Student: The target is a colicin immunity domain-containing protein from Enterobacterales, with this sequence: MNLLRLIDKFLSGDLSALAFEIEYMDAWRSYRDSSDIIKVDEKTQLYIDRVFTALDTYCADPELRDDGDLDENELLSEVIRLNKQWRDVD

The starting design is a 64-residue minibinder: QPSLRQIVLSVYRALRRSFYLEGFPLSKDLAYEALDIAEERGISTREEVIQIFKDFRDEWRRRR

Here is the predicted structure of the unmutated complex.
């Protein structure tokens, strides 16, 4: 699915935080409108939802950023954390 | 000179608390939908962008 691919590109450094925001929100609208939403397991649904929330909290523009907002480094740290939680650990 | 994206996100941030108090679930995906609409229509002013978001809220209210 496109959302997982975008997260992987951001984590690998192949997308900037701003490009990630733009593309993820576009893909999110397509995902929410599709019938594929019911085919995603609960663990993966939680992961993509939490990434959506992190991006909603991220603010690319320093002039607009408030104390509760994430900058690009904090966004990356949060997505790394969420990816780790999503991946199974034995 | 701010870009249209910066204007749209600035308006989004200015309205999100007020709309939250009305119960309207404004999030960033809708902000990017507003940007697409503004680009399609040639909208460039803050006042016109505010109206796009108000139209979203009004449509949401009609569906309740």
């Amino acid at each position: 699915m496109n959302l997982l691919r975008l997260i992987d590109k951001f984590l690998s450094g192949d997308l900037s935080a701003l490009a990630f925001e733009i593309e993820y929100m576009d893909a999110w609208r397509s995902y929410r409108d599709s019938s594929d939403i019911i085919k995603v397991d609960e663990k993966t649904q939680l992961y993509i939802d939490r990434v959506f929330t992190a991006l909603d909290t991220y603010c690319a523009d320093p002039e607009l950023r408030d104390d509760g907002d994430l900058d690009e480094n904090e966004l990356l740290s949060e997505v790394i954390r969420l990816n780790k939680q999503w991946r199974d650990v034995d | 000179q701010p870009s249209l994206r910066q204007i749209v996100l600035s308006v989004y941030r200015a309205l999100r608390r007020s709309f939250y108090l009305e119960g309207f679930p404004l999030s960033k995906d809708l902000a990017y939908e507003a940007l697409d609409i503004a680009e399609e229509r040639g909208i460039s002013t803050r006042e016109e962008v505010i109206q796009i978001f108000k139209d979203f809220r009004d449509e949401w209210r009609r569906r309740r």

How does it sit on the target?

Tutor: All structures and binding effects here are computed rather than measured, and may be mistaken. On the binder's first helix, Arg5, Arg13 and Arg16 form salt bridges with the target's acidic Asp61, Asp66 and Asp69. In the following loop, Ser27 rests against target Phe52. On the second helix, Lys28 and Tyr32 lie against target Glu21 and Met25, while Asp29, Glu33 and Asp36 gather around target Arg29.

Student: What comes of the first step, the binder substitutions K28L, D29A and E33D?

Tutor: The predicted effect is strongly positive, and this becomes the parent, the design on which further steps build. Leu28 gives up lysine's salt bridge to target Glu21 but still lies against Glu21, Met25 and Asp56. Ala29 loses aspartate's contact with target Trp28 and sits against Arg29 and Phe52. Where Glu33 only leaned on target Arg29, Asp33 forms salt bridges with both Arg29 and Arg32. Better charge pairing and removing a carboxylate from an aromatic surface may both help, though no substitution is isolated.

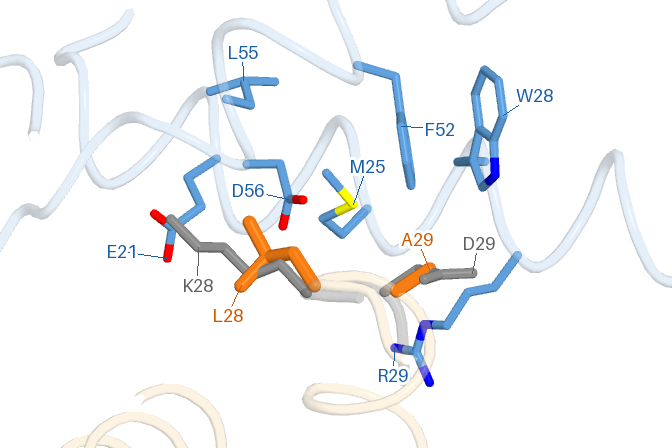
K28L and D29A, with old side chains gray, new ones orange, and target residues including Glu21, Met25 and Phe52 blue. Dashes in these pictures mark polar contacts in a single prediction; only those that persist from model to model count as bonds in the text.

Student: What about R16F with L28K?

Tutor: The pair is predicted to be neutral, so the parent stays. Phe16 loses arginine's marginal contacts with target Asp56 and Asp69. Lys28 regains the salt bridge to target Glu21 and hydrogen bonds to the backbone of Leu55 and Tyr58. Either lysine or leucine seems workable, unless the two substitutions offset each other.

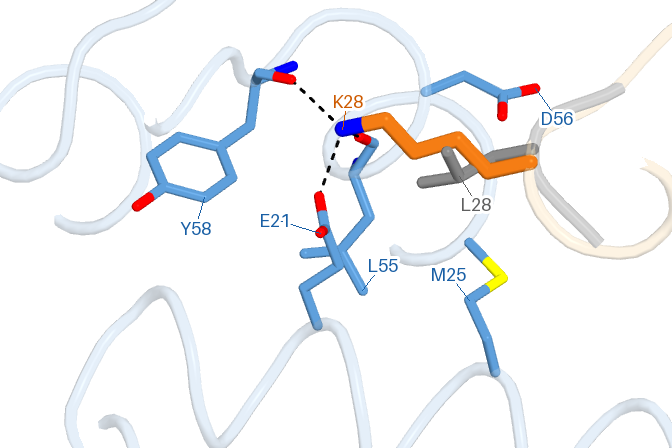
L28K beside target Glu21, Met25, Leu55, Asp56 and Tyr58.

Student: How do R5V, Y12F and D33W fare?

Tutor: They are predicted to be very damaging. The variant cannot be placed reliably on the target, so explanations are inferences from the parent. Valine cannot keep Arg5's salt bridge, now with target Glu21, nor tryptophan those of Asp33. Phenylalanine also lacks the hydroxyl of Tyr12, which hydrogen-bonds to target Asp56.

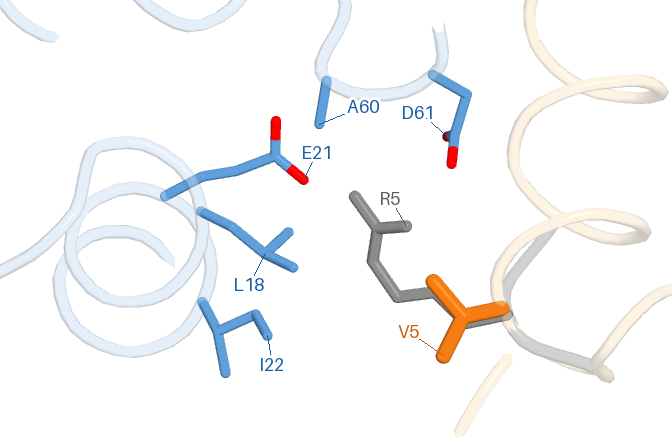
R5V laid onto the parent's pose, near target Leu18, Glu21 and Asp61.

Student: And R5M, A29E and Y32W?

Tutor: The calculation strongly disfavors them and leaves the binding position uncertain. Met5 has no charge to offer target Glu21, Glu29 would put an acid beside target Phe52, and Trp32 replaces a tyrosine that hydrogen-bonds to Glu21. Any of these could contribute.

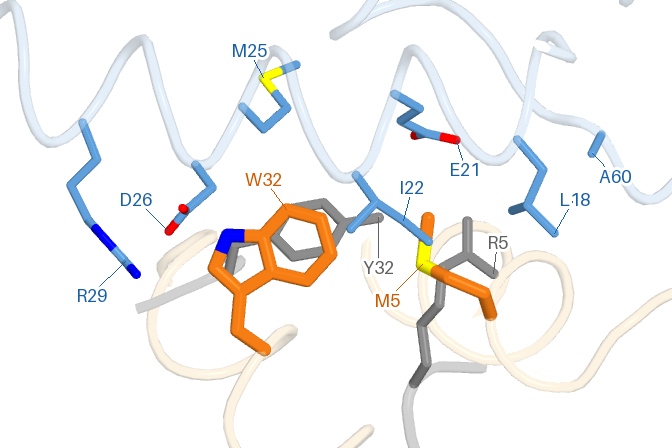
Y32W and R5M with target Glu21, Ile22, Met25 and Arg29.

Student: What happens with Y12Q, A29V and D33V?

Tutor: The predicted effect is sharply negative, with no dependable model of the complex. Val33 cannot pair with the target's arginines as aspartate does. Val29 adds branching near target Phe52, and Gln12 may miss tyrosine's hydrogen bond to target Asp56, but their shares are unknown.

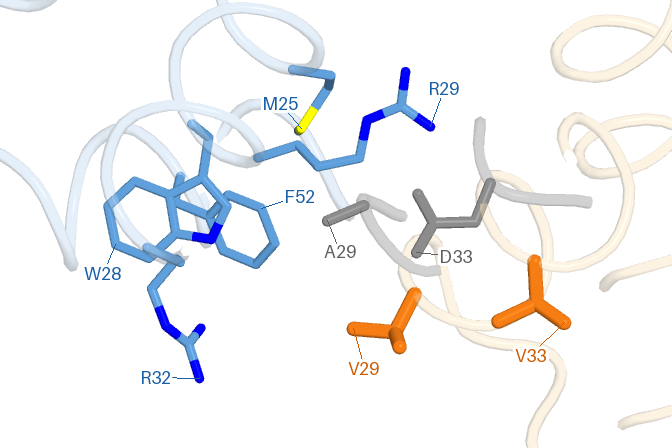
A29V and D33V near target Trp28, Arg29, Arg32 and Phe52.

Student: What does the step with Y20Q and F56M do?

Tutor: It is predicted to be beneficial, and both substitutions enter the parent. Binder positions 20, on the first helix, and 56, on the third, have no lasting contact with the target before or after. Their contacts therefore do not explain the gain.

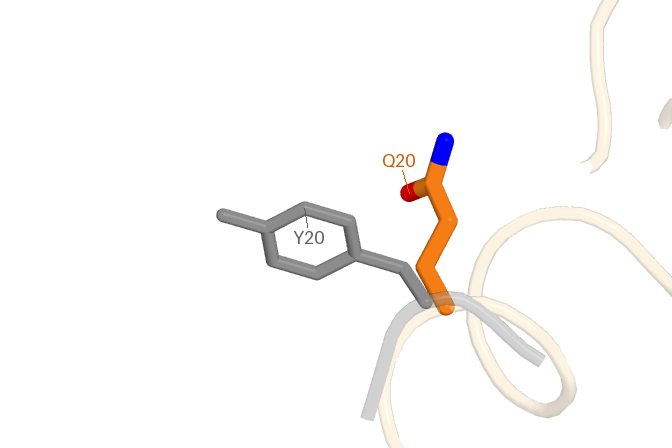
Y20Q, with no target residue close enough to be drawn.

Student: How about R13A, A29I and D36R?

Tutor: These are predicted to be highly deleterious, and the binder's placement becomes doubtful. Ala13 removes the side chain that touches target Cys59 and pairs with Asp69. Arg36 puts a positive charge where aspartate paired with target Arg29, plausibly turning attraction into repulsion. Any effect of Ile29 near target Phe52 cannot be separated out.

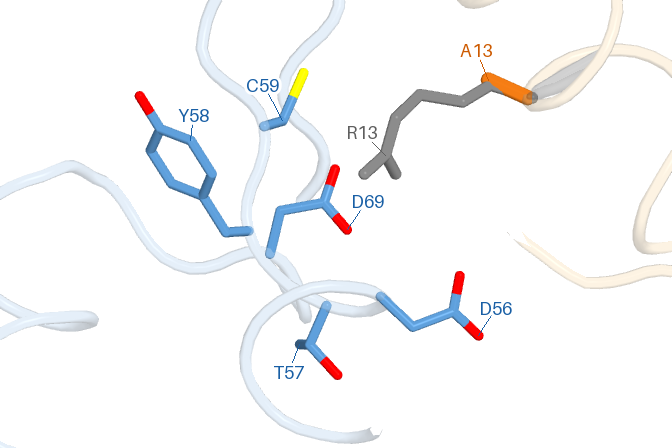
R13A superimposed on the parent's pose, near target Cys59 and Asp69.

Student: Suppose R13A comes with S27R and L28E?

Tutor: That is predicted to be very harmful, and no trustworthy arrangement emerges. Besides the loss of Arg13's salt bridge, Glu28 would bring a negative charge to leucine's place between target Glu21 and Asp56, where repulsion is likely. Arg27 also replaces a small serine against target Phe52.

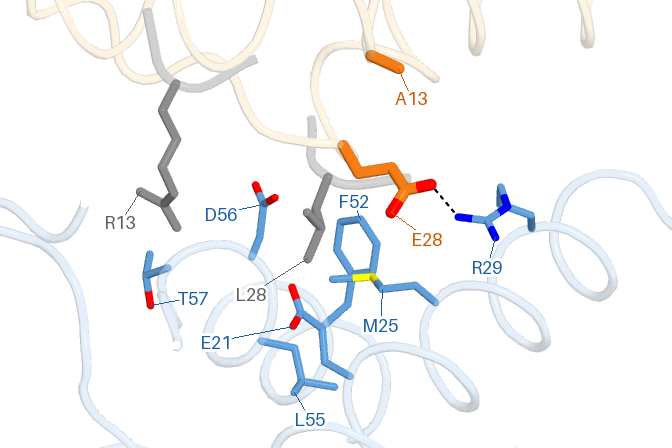
L28E and R13A with target Glu21, Met25, Leu55 and Asp56.

Student: What is the result of Y12L, L28I and D36Q?

Tutor: They are heavily disfavored by the calculation, which finds no convincing fit. Leu12 cannot make tyrosine's hydrogen bond to target Asp56, and Gln36 lacks the charge that pairs with target Arg29. Ile28 stays hydrophobic but branches closer to the backbone, which might suit the surface at target Met25 and Leu55 less well.

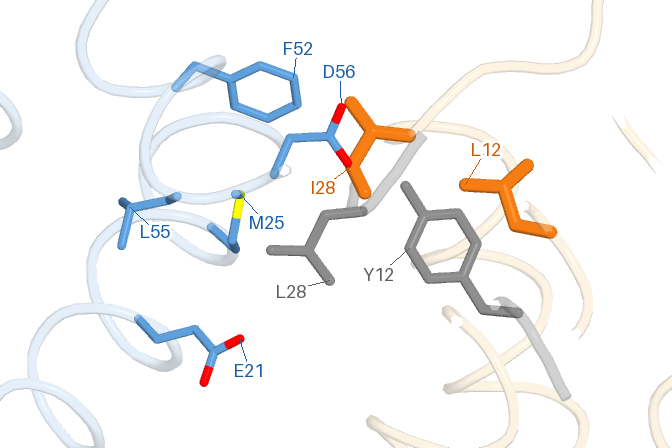
L28I and Y12L beside target Met25, Phe52, Leu55 and Asp56.

Student: And R16H, L30R and Y32F?

Tutor: A large negative effect is predicted, with the interface unresolved. In this parent, Arg16 forms a salt bridge with target Asp56 that the shorter, mostly uncharged histidine would probably lose. Leu30 only grazes target Arg32, but an arginine there could repel it. Phe32 keeps the ring while losing the hydroxyl available to target Glu21.

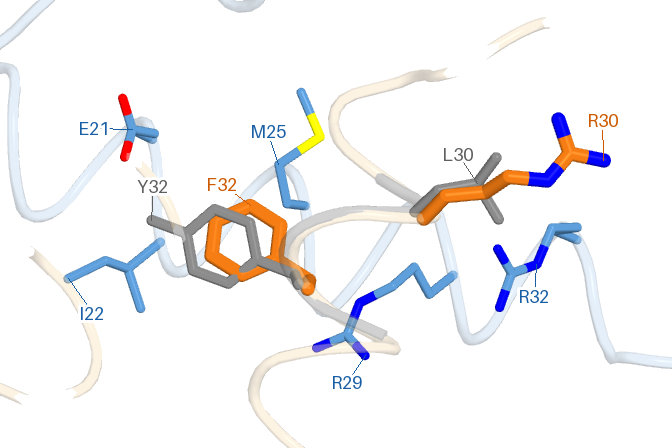
Y32F and L30R laid onto the parent's pose, with target Glu21, Met25 and Arg32.

Student: Where do R5W, L28N and D36S lead?

Tutor: They are predicted to be severely damaging, leaving no clear binding geometry. Trp5 and Ser36 cannot keep the salt bridges to target Glu21 and Arg29, respectively. Polar Asn28 offers less hydrocarbon than leucine to target Met25 and Leu55, which may add to the cost.

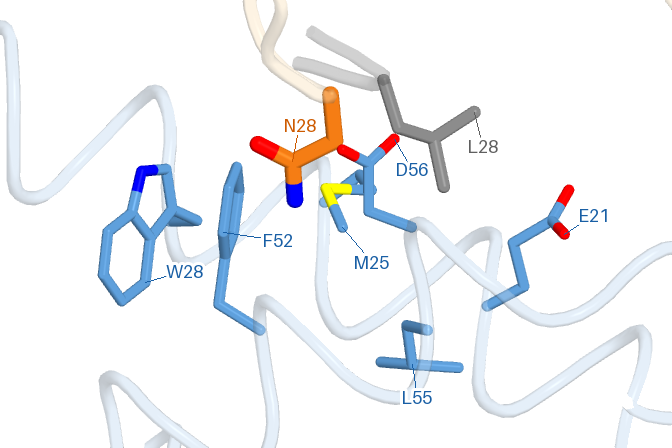
L28N placed on the parent's pose, among target Glu21, Met25, Leu55 and Asp56.

Student: What about A29L, D33E and D36Y?

Tutor: The calculation disfavors them by a wide margin and cannot settle the binder's position. All three parent residues touch target Arg29. Tyr36 removes a charge partner, Leu29 adds bulk, and Glu33 restores the longer acid that made no salt bridge in the starting design. Side-chain length may thus matter alongside charge at binder position 33.

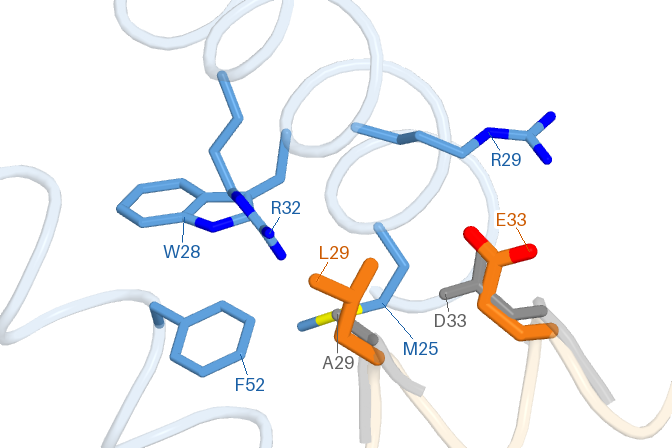
A29L and D33E beside target Trp28, Arg29, Arg32 and Phe52.

Student: How does the step with Q6D, S10K and Y32E turn out?

Tutor: It is predicted to be strongly deleterious, and the new contacts are uncertain. Glu32 removes the ring that covers target Ile22 and Met25 and would face the like charge of Glu21. Asp6 could similarly repel target Asp61, which glutamine just brushes. The role of Lys10, replacing serine against target Leu64, is unclear.

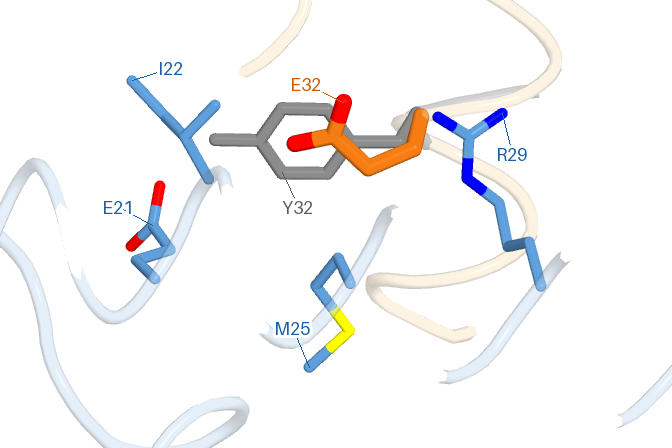
Y32E overlaid on the parent's pose, with target Glu21, Ile22, Met25 and Arg29.

Student: And R13H, S27A and Y32W?

Tutor: Their predicted effect is strongly negative, without a credible docking position. His13 probably loses the salt bridge to target Asp69, and Ala27 trims the serine beside target Phe52. Trp32 appears in a second disfavored combination, hinting that an aromatic ring alone may not replace tyrosine's shape and hydroxyl.

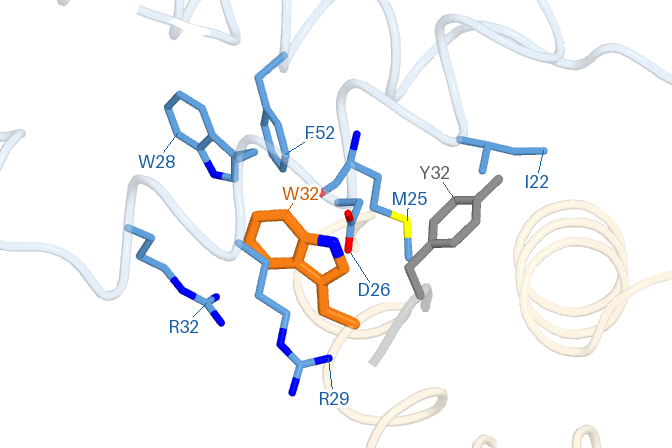
Y32W near target Ile22, Met25, Trp28 and Arg29.

Student: What do S10R, Y12A and S27N do?

Tutor: They are predicted to be advantageous, and all three pass into the parent. Arg10 keeps serine's contact with target Leu64 and adds a salt bridge to Glu63, while binder Arg13 regains one with target Asp66. Asn27 rests on target Phe52 as serine did. Ala12 loses the hydrogen bond to target Asp56, so that bond appears dispensable here. Extra pairing with this acidic stretch plausibly explains the gain, although Arg10 is not tested alone.

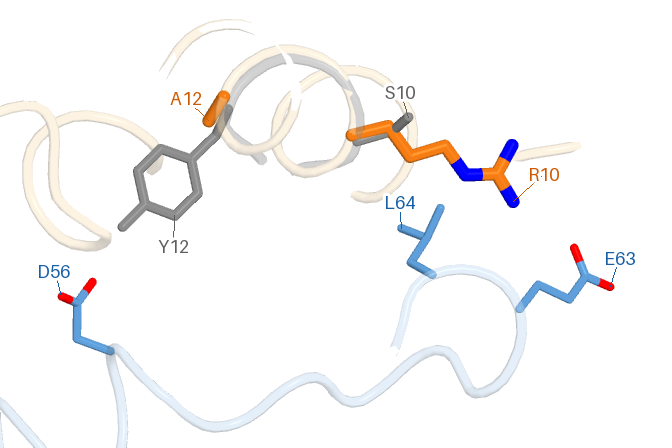
S10R and Y12A with target Asp56, Glu63 and Leu64.

Student: What follows from A29Q, Y32N and D36Q?

Tutor: The set is predicted to be highly harmful, and the complex is poorly defined. Asn32 is probably too small to cover target Ile22 and Met25 as tyrosine does. Gln36 gives up the salt bridge to target Arg29, and Gln29 would bring a polar amide to alanine's spot on target Phe52.

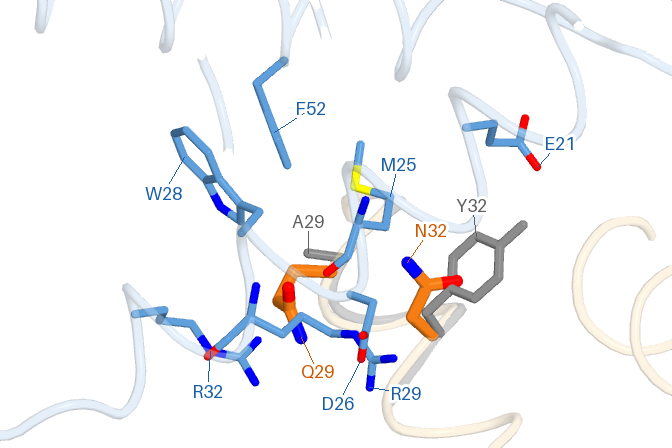
Y32N and A29Q laid onto the parent's pose, near target Glu21, Met25, Arg29 and Phe52.

Student: How about R10L, L28R and A29W?

Tutor: The calculation strongly disfavors them, yielding no reliable placement. Leu10 cannot maintain the salt bridge to target Glu63. Arg28 and Trp29 are bulkier than the leucine and alanine they replace, and might crowd the target around Met25 and Phe52.

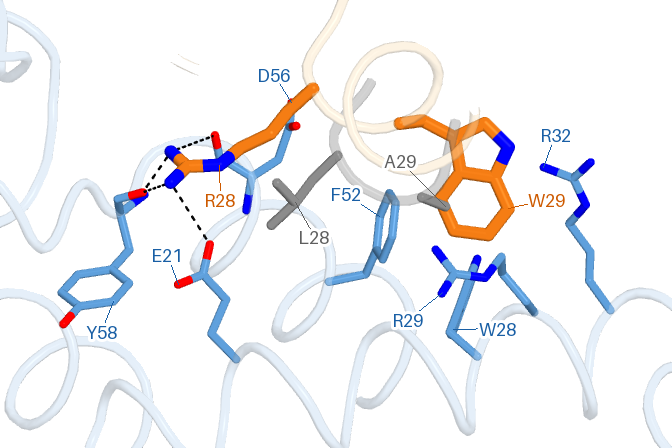
L28R and A29W among target Glu21, Trp28, Phe52 and Asp56.

Student: And R13K with A29M?

Tutor: This pair is predicted to be tolerated, with no clear gain, so the parent stays. Lys13 keeps the salt bridges to target Asp66 and Asp69 and still touches Leu64, losing the hydrogen bond to its backbone. Met29 retains alanine's contacts and also reaches target Trp28 and Arg32. Size alone at binder position 29 therefore seems unable to explain the earlier losses.

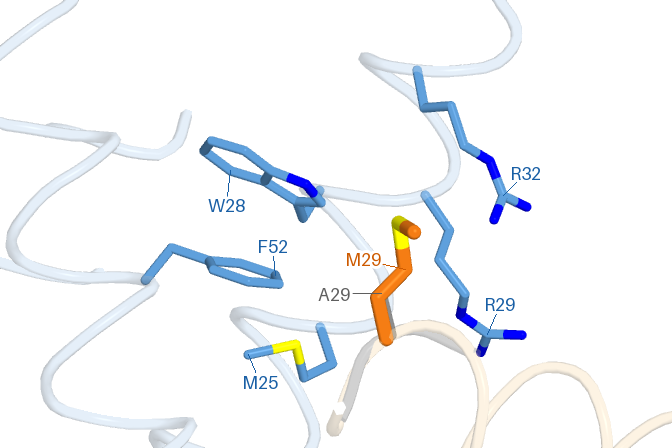
A29M against target Trp28, Arg29, Arg32 and Phe52.

Student: Which design comes out best overall?

Tutor: The one carrying K28L, D29A, E33D, Y20Q, F56M, S10R, Y12A and S27N, which the calculation greatly favors over the start: QPSLRQIVLRVARALRRSFQLEGFPLNLALAYDALDIAEERGISTREEVIQIFKDMRDEWRRRR

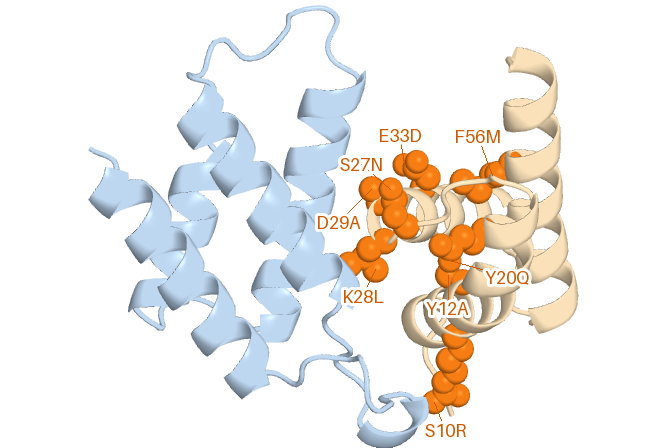
The final complex, with the target pale blue, the binder pale orange, and side chains that differ from the start as orange spheres.

Student: What does this target want from a binder?

Tutor: The predictions favor two oppositely charged patches around a largely nonpolar center. On the binder's first helix, they favor positive side chains: Arg5 for target Glu21, Arg10 for Glu63, and arginine or lysine at 13 for Asp66 and Asp69. Binder Arg16 pairs with target Asp56, though it appears replaceable in an earlier parent. On the second helix, they favor acids, with Asp33 meeting target Arg29 and Arg32, and Asp36 meeting Arg29.

In the center, they favor binder Tyr32, which covers target Ile22 and Met25 and hydrogen-bonds to Glu21, along with leucine or lysine at 28. Against target Phe52, they accept alanine or methionine at binder position 29 and serine or asparagine at 27.

They disfavor combinations that replace binder Tyr32, strip the charge from positions 5, 13, 33 or 36, or put an acid at 28 or 29. Since every step changes several residues together, each of these preferences remains an inference.